The target is a bacterial DNA damage inducible protein: MRTIAYTTRFKKDVKKIQKSGKDMEKLKTVVRLLEIGEVLPAHYKDHTLLGNYRERRECHIEPDWLLIYKLKGEHIIFERTGTHAELFS

The starting binder is a nanobody, numbered sequentially along its chain: QVQLQESGGGTVQPGGSLKLSCSAAPEPGIFIFLMGWFRQAPGQEREFVAGIDWLGTRTYYADSVKGRFTISRDNAMNAVYLQMNSVKAEDTAVYYCAASEDYNPDLRIRNPDYWGQGTQVTVSS

In silico complex, binder last:
Amino acid sequence: MRTIAYTTRFKKDVKKIQKSGKDMEKLKTVVRLLEIGEVLPAHYKDHTLLGNYRERRECHIEPDWLLIYKLKGEHIIFERTGTHAELFS
Amino acid sequence: QVQLQESGGGTVQPGGSLKLSCSAAPEPGIFIFLMGWFRQAPGQEREFVAGIDWLGTRTYYADSVKGRFTISRDNAMNAVYLQMNSVKAEDTAVYYCAASEDYNPDLRIRNPDYWGQGTQVTVSS
Repeated sequence: MRTIAYTTRFKKDVKKIQKSGKDMEKLKTVVRLLEIGEVLPAHYKDHTLLGNYRERRECHIEPDWLLIYKLKGEHIIFERTGTHAELFS
Repeated sequence: QVQLQESGGGTVQPGGSLKLSCSAAPEPGIFIFLMGWFRQAPGQEREFVAGIDWLGTRTYYADSVKGRFTISRDNAMNAVYLQMNSVKAEDTAVYYCAASEDYNPDLRIRNPDYWGQGTQVTVSS
């Protein structure tokens, strides 16, 4: 089970997603899997990122609902969540 | 704003059990990362009893209740529960549900953003 941290931007992103009416149980499900260190099912399309997000990983809670996080040993840092336009524009 | 509604308080005999409930109704744009229970006995300062994170996977207990109380949450109902077992006279207090928009890795709620109105638990024979 990994140690968790949430960035200030992640907490703001979560509030925005909740306000938009997304199913927050989907986010909780993915975060729990990552917390326990499970390999995500293939449909989440978990992968590494490049450029400004180097050393981070991304997975898809929904096709246009992304979760960006960083792994550092047994620590996991949740950094961003939202649509592709919100996170990469 | 967040409205916290406690229920389940009452009178219980020493060694008995009681289950407290707290439901949260956050307004859109408010997200609660930590919820928990505090209690206040007459003439005492309010003390932290137990905390649980938004995932329901991480919990904290004060030493005075560890092994006797269990905090849990219902993800679908947005509710938090405190199962009080093997209760003692010292557990007599007003129990307050509390919530925080912030996250502490030790799961303690040091400065709650929101409080319930409280529910009385009385342990007497």

All structures and effects on binding described here are computed predictions, plausible but not measured.

## Variant 1: F31Y+L55D

Swap in F31Y+L55D and the nanobody ends up a far weaker predicted binder. In the starting design, Phe31 of CDR1 rests on the target's Val14, Gln18 and Met24, while Leu55 of CDR2 lies against Lys28, Val31 and Arg32. The variant cannot be placed reliably, perhaps because both edits bring polar atoms into hydrophobic contacts. The starting sequence remains the working design.

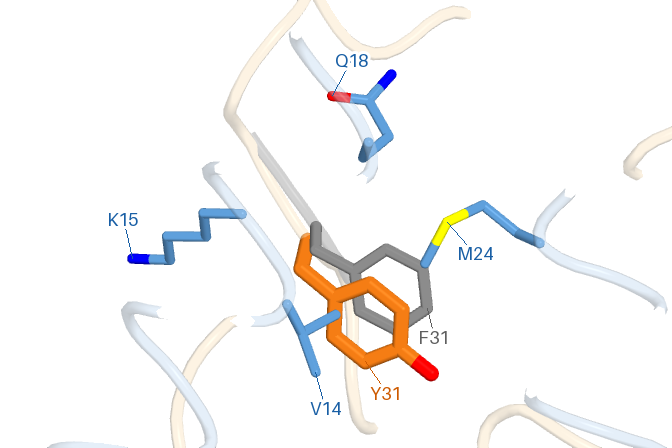
F31Y overlaid on the earlier pose, with the old side chain gray, the new one orange, and target Val14, Lys15, Gln18 and Met24 blue. Each close-up shows one of several predicted models, with close polar atoms joined by dashes; the text follows the consensus of the predictions, so the two can differ.

## Variant 2: L55E+E101M

The binder receives L55E+E101M, and the predicted outcome is a steep decline. No dependable pose emerges. Glutamate might seem suited to the target's Lys28 and Arg32, but Leu55 also covers Val31, a poor partner for a charge. In CDR3, methionine cannot replace Glu101's salt bridge to target Lys15.

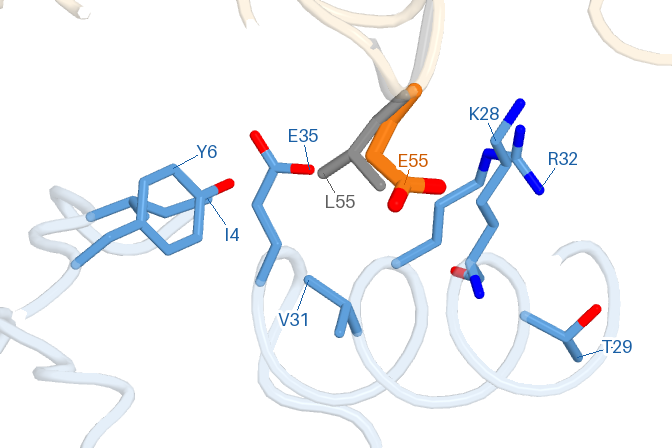
L55E overlaid on the earlier pose, near target Lys28, Val31 and Arg32.

## Variant 3: F31L+T57D

Owing to F31L+T57D, the modelled complex weakens greatly. Leu31 keeps target Val14 but no longer reaches Gln18 or Met24. In CDR2, Thr57 leans on target Arg32 and hydrogen-bonds to Glu35, whereas Asp57 only grazes Arg32. Both the smaller hydrophobic group and an acid placed near Glu35 could contribute.

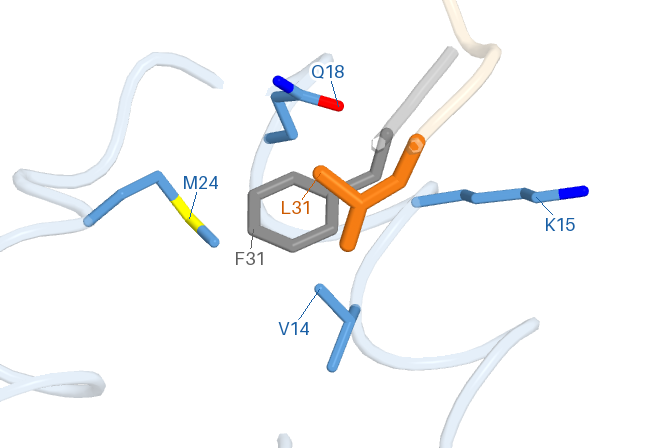
F31L beside target Val14, Gln18 and Met24.

## Variant 4: P28G+R58Y

With P28G+R58Y swapped in, predicted binding ends up much weaker. Tyr58 in CDR2 keeps the hydrogen bond to the backbone of target Arg2 and settles against Met1 and Ile4, but forfeits arginine's salt bridge to Glu35. Binder Thr57 also loses its bond to Glu35. Pro28 hardly meets the target, yet glycine may loosen CDR1, where Gly29 lets go of target Gln18.

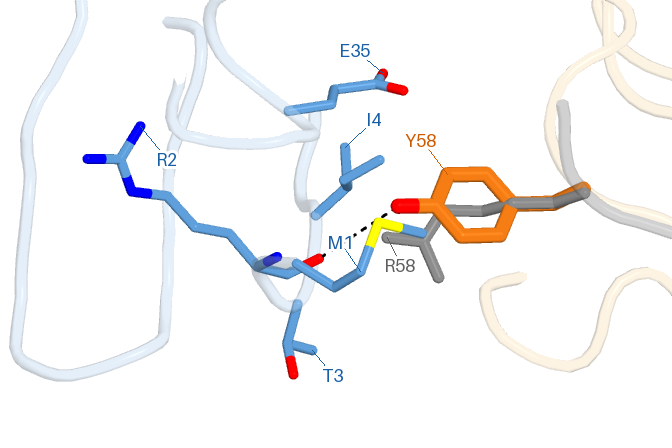
R58Y beside target Met1, Arg2, Ile4 and Glu35.

## Variant 5: G29N+F33Y

CDR1 is changed by G29N+F33Y, and the outcome for predicted binding is an improvement. The ring at position 33 stays on target Lys11 and trades Val14 for Tyr6. Asn29 makes only glancing contact and lacks Gly29's backbone bond to target Gln18, but the backbones of binder Glu27 and Pro28 now engage that residue. Either the aromatic pairing or the reseated loop could explain the gain. Both edits enter the working design.

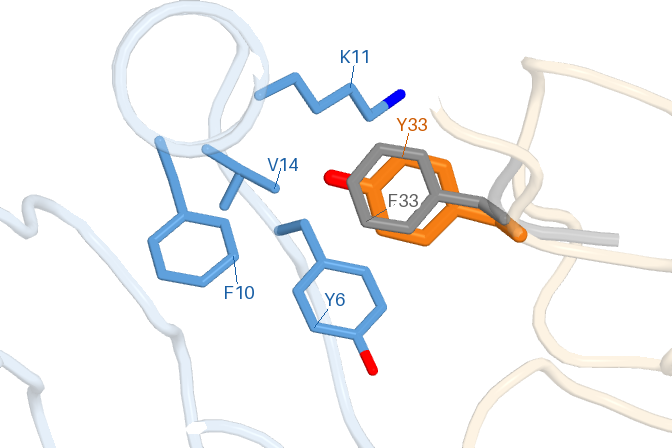
F33Y beside target Tyr6, Phe10, Lys11 and Val14.

## Variant 6: P28Y+L55Q

Through P28Y+L55Q, the complex is predicted to weaken sharply, and its geometry becomes uncertain. Tyrosine removes proline's constraint from a stretch of backbone that bonds to target Gln18. Glutamine puts an amide where Leu55 covers target Val31, so even uncharged polarity may be unwelcome there.

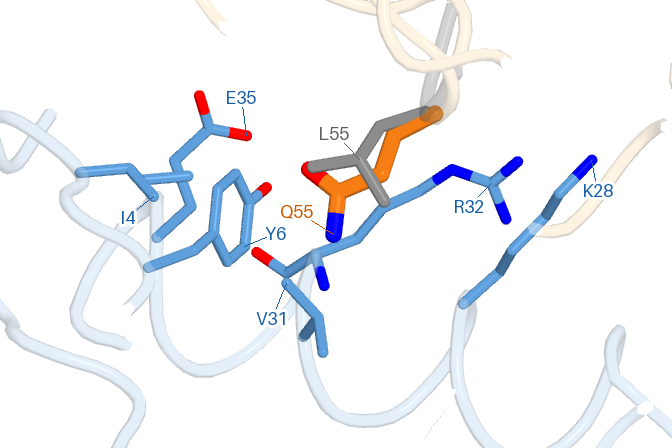
L55Q overlaid on the earlier pose, near target Lys28, Val31 and Arg32.

## Variant 7: W54F+Y103D

Swap in W54F+Y103D and the binder is expected to hold far more weakly. Phe54 in CDR2 retains contact with target Tyr6 and Lys28, but lacks tryptophan's hydrogen bond to Tyr6 and its reach to Leu27 and Val31. In CDR3, Asp103 exchanges ring packing on target Tyr6 for a salt bridge to Lys11. The new charge pair apparently cannot offset the combined losses.

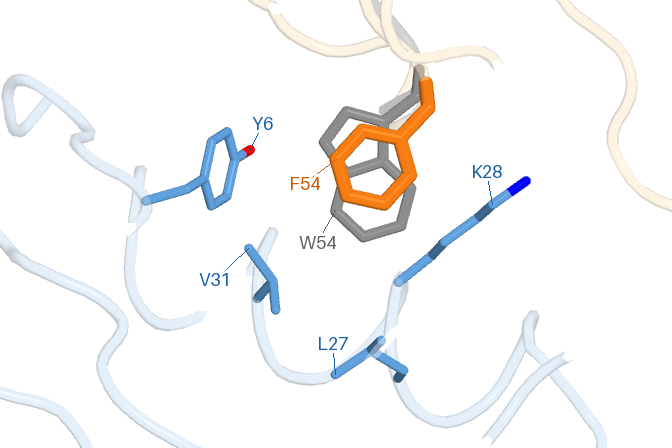
W54F beside target Tyr6, Leu27, Lys28 and Val31.

## Variant 8: I30M+Y33R+R58Y

The edits I30M+Y33R+R58Y are made, and computed binding declines severely. With no credible pose, the causes are conjectural. Arg33 would bring positive charge to target Lys11, where Tyr33 offers a ring, and Tyr58 again removes the salt bridge to target Glu35. Binder Ile30 bonds to target Gln18 through its backbone, which says little about methionine's effect.

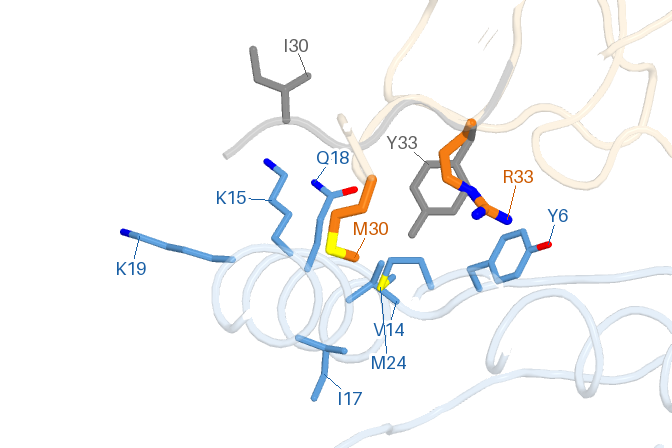
I30M+Y33R overlaid on the earlier pose, near target Tyr6, Val14 and Gln18.

## Variant 9: W54M+L55V+T57N

Owing to W54M+L55V+T57N, the modelled complex strengthens. Asn57 preserves threonine's contacts with target Arg32 and Glu35, adds a hydrogen bond to the Arg32 backbone, and engages Glu35 through its own backbone too. Val55 still covers target Lys28 and Val31. Met54 merely brushes the surface, giving up tryptophan's broad packing, while binder Phe31 gains target Lys28 and binder Tyr103 gains target Ile4.

The richer hydrogen bonding is a plausible source of the gain, although no edit is tested alone. All three join the working design.

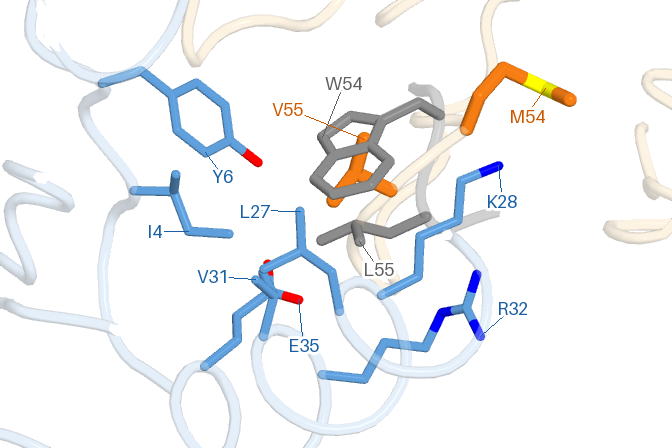
W54M+L55V beside target Tyr6, Lys28, Val31 and Arg32.

## Variant 10: F31Y+Y33W

Put in F31Y+Y33W and the result is a much weaker predicted binder. Trp33 extends onto target Phe10 and Val14, and Tyr31 exchanges Lys28 for Gln18. Elsewhere, binder Arg58 detaches from target Met1 and the Arg2 backbone. The larger rings may gain local contact at the price of the overall fit.

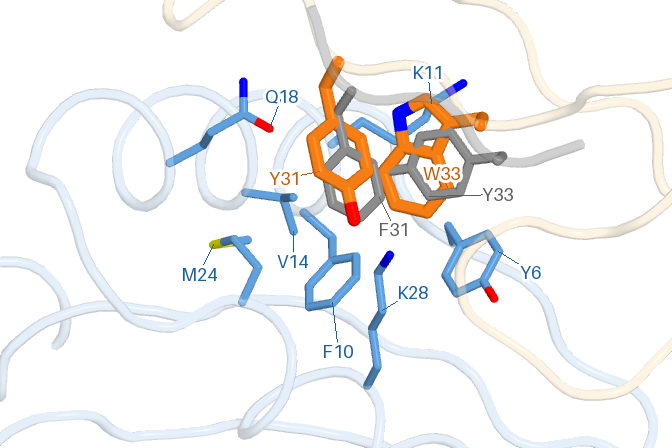
F31Y+Y33W beside target Tyr6, Phe10, Val14, Gln18 and Met24.

## Variant 11: N29D+G56P

The binder takes on N29D+G56P, and the predicted outcome is a large decline, with no settled pose. Asn29 hydrogen-bonds to target Lys19 in the working design, so aspartate looks chemically reasonable. Gly56 lightly touches target Ile4, Arg32 and Glu35, and proline there could distort the CDR2 backbone through which Val55 and Asn57 bond to the target.

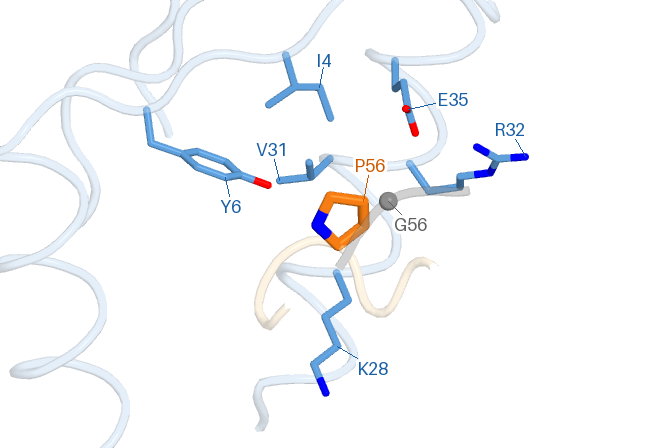
G56P beside target Ile4, Arg32 and Glu35.

## Variant 12: P28N+G56H

As a result of P28N+G56H, the computed complex weakens markedly. Its arrangement is too uncertain to assign new contacts. Histidine may be too bulky for Gly56's place beside target Ile4, Arg32 and Glu35, while losing Pro28 may relax the backbone that holds target Gln18.

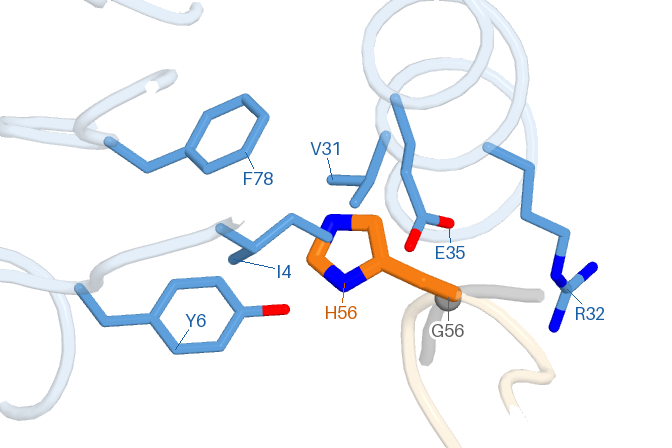
G56H overlaid on the earlier pose, near target Ile4, Arg32 and Glu35.

## Variant 13: V55L+N57Y

Swap in V55L+N57Y and predicted affinity ends up far lower. Leu55 spreads further than valine, adding target Tyr6, Phe10 and Leu27. Tyr57 stays against target Arg32 but loses asparagine's side-chain hydrogen bonds, and binder Arg58 releases target Met1 and Arg2. Since leucine is accommodated in earlier working designs, tyrosine is the likelier cause.

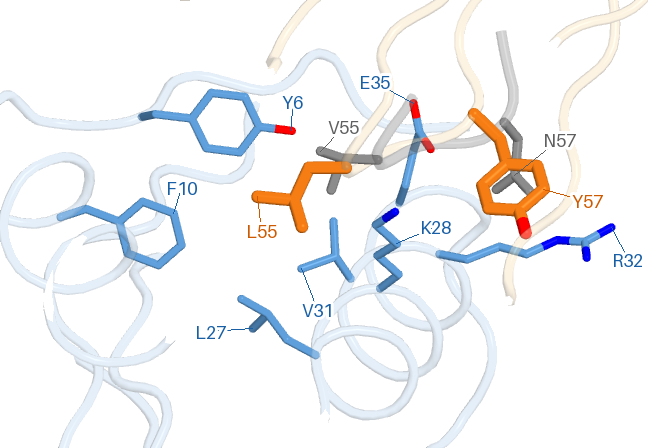
V55L+N57Y beside target Tyr6, Leu27, Val31, Arg32 and Glu35.

## Variant 14: Y33F+M54W+P105V

The change is Y33F+M54W+P105V, and the outcome is a steep fall in predicted binding. Trp54 recovers broad packing and its hydrogen bond to target Tyr6, while Phe33 leaves Tyr6 for Val14. In CDR3, Val105 loses proline's faint touch on target Thr3 and Ile4. Backbone bonds from binder Glu27 to target Gln18 and from binder Asn57 to target Glu35 disappear, suggesting that the added packing comes with poorer seating of the loops.

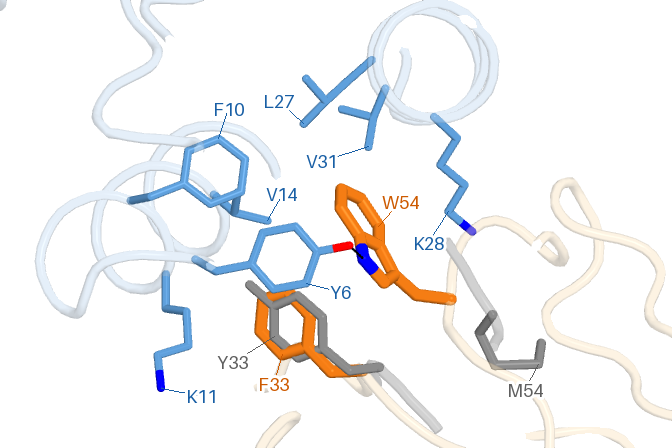
Y33F+M54W beside target Tyr6, Lys11, Val14, Leu27 and Val31.

## Variant 15: N29Q+F31V+Y103I

Owing to N29Q+F31V+Y103I, the complex is expected to weaken greatly, and no trustworthy pose is found. Valine is probably too short to span target Val14, Met24 and Lys28 as Phe31 does. Isoleucine removes the ring lying on target Ile4 and Tyr6, and the longer glutamine may misplace the amide that meets target Lys19.

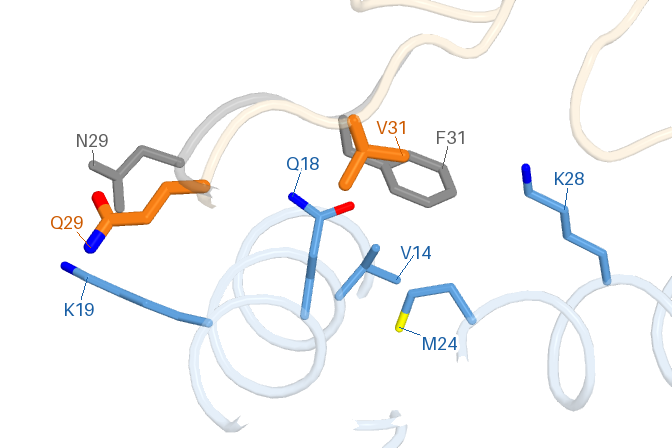
N29Q+F31V overlaid on the earlier pose, near target Val14, Lys19, Met24 and Lys28.

## Variant 16: F31Y+R58H

Introduce F31Y+R58H and the nanobody becomes a far weaker predicted binder, without a well-defined placement. Histidine, shorter and mostly neutral, is unlikely to link target Glu35 and the Arg2 backbone as Arg58 does. Tyr31 again accompanies a decline, perhaps because its hydroxyl suits target Val14 and Met24 poorly, though it never appears alone.

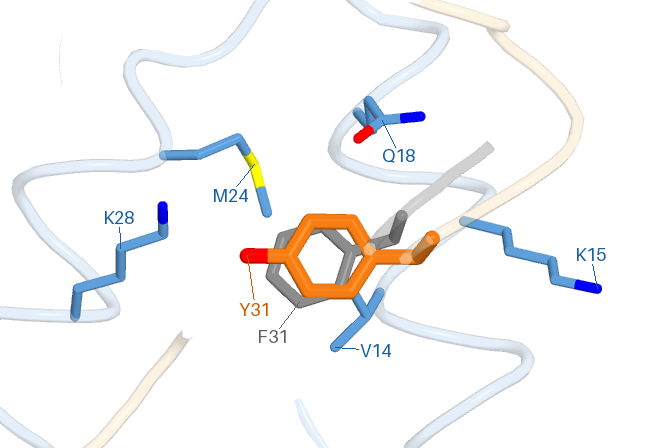
F31Y beside target Val14, Gln18, Met24 and Lys28.

## Variant 17: Y33F+P105M

The binder is given Y33F+P105M, and modelled binding declines sharply. Phe33 keeps target Tyr6 and Lys11 and adds Val14, while Met105 finds no lasting contact. Binder Phe31 loses target Lys28 and binder Tyr103 loses target Ile4, but binder Asp102 gains a salt bridge to Lys11. These mixed changes do not explain so large a drop.

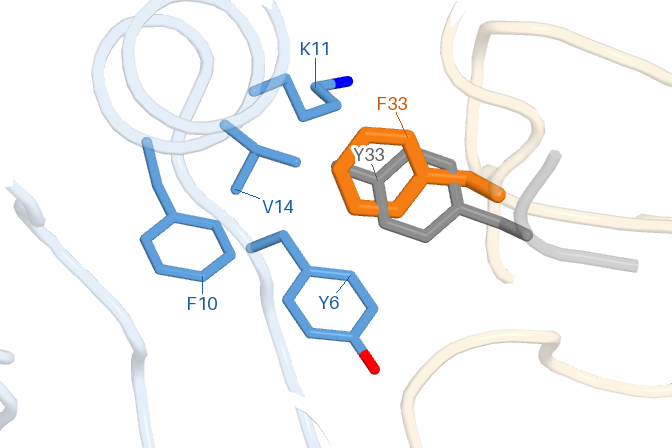
Y33F beside target Tyr6, Phe10, Lys11 and Val14.

## Variant 18: I30T+N57V+Y103A

With I30T+N57V+Y103A, the predicted complex weakens severely and the binder shifts position. Val57 makes broad contact, including target Ile4 and Val31, but loses asparagine's hydrogen bonds. Ala103 gives up target Ile4 and Tyr6 for a backbone bond to Lys11, and binder positions 27, 28 and 30 all release target Gln18. Extra nonpolar contact seems a poor substitute for these directional interactions.

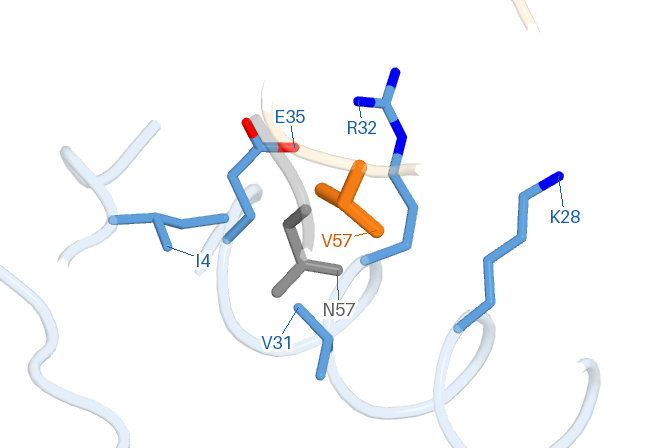
N57V with the old binder overlaid on the new pose, near target Ile4, Val31, Arg32 and Glu35.

## Variant 19: Y33L+V55E

Swap in Y33L+V55E and predicted binding ends up much weaker, with no reliable arrangement of the partners. Leucine removes the flat ring that Tyr33 presents to target Tyr6 and Lys11. Glutamate would again put a charge against target Val31, probably at a cost in lost hydration.

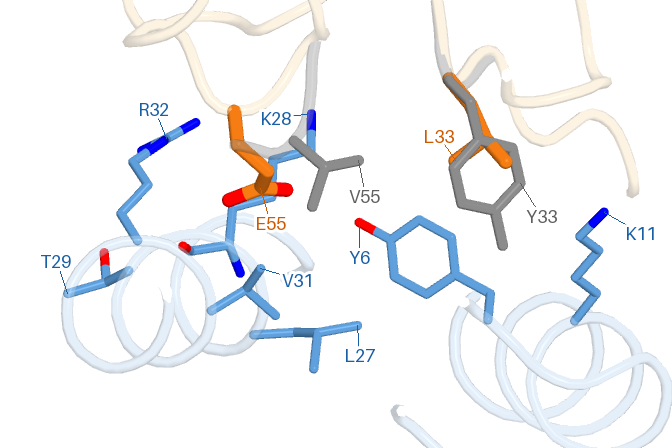
Y33L+V55E overlaid on the earlier pose, near target Tyr6, Lys11, Lys28 and Val31.

## What the target favors

The best predicted binder is variant 9, which carries G29N+F33Y+W54M+L55V+T57N relative to the start: QVQLQESGGGTVQPGGSLKLSCSAAPEPNIFIYLMGWFRQAPGQEREFVAGIDMVGNRTYYADSVKGRFTISRDNAMNAVYLQMNSVKAEDTAVYYCAASEDYNPDLRIRNPDYWGQGTQVTVSS

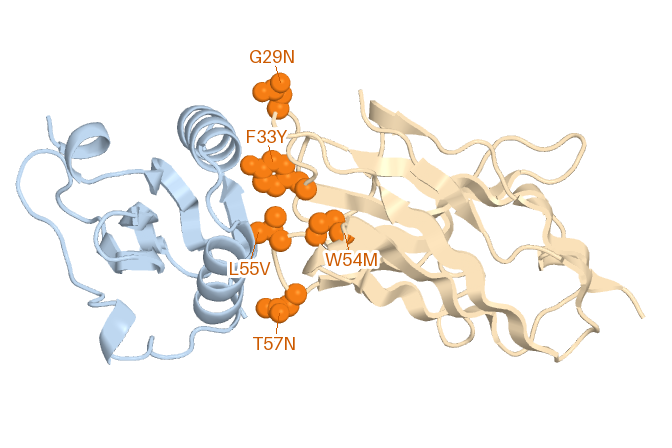
The final complex, with the target pale blue, the binder pale orange and the side chains that differ from the start as orange spheres.

In CDR1, the predictions favor a backbone that hydrogen-bonds to target Gln18, with Pro28 retained and Asn29 meeting target Lys19. They also favor particular rings on the binder: Phe31 across target Val14, Met24 and Lys28, and Tyr33 against Tyr6 and Lys11. CDR3 contributes Tyr103 on target Ile4 and Tyr6, and Glu101 paired with target Lys15.

In CDR2, the favored arrangement is a nonpolar side chain at 55 over target Val31, glycine at 56, asparagine at 57 bonding to target Arg32 and Glu35, and arginine at 58 linking Glu35 with the Arg2 backbone. Alongside Val55 and Asn57, position 54 needs no large ring.

The predictions argue against polar or acidic residues at 55, against replacing Phe31, Gly56, Arg58 or the prolines at 28 and 105, and against adding packing at the expense of hydrogen bonds. Because every variant combines edits, these preferences for individual positions remain inferences.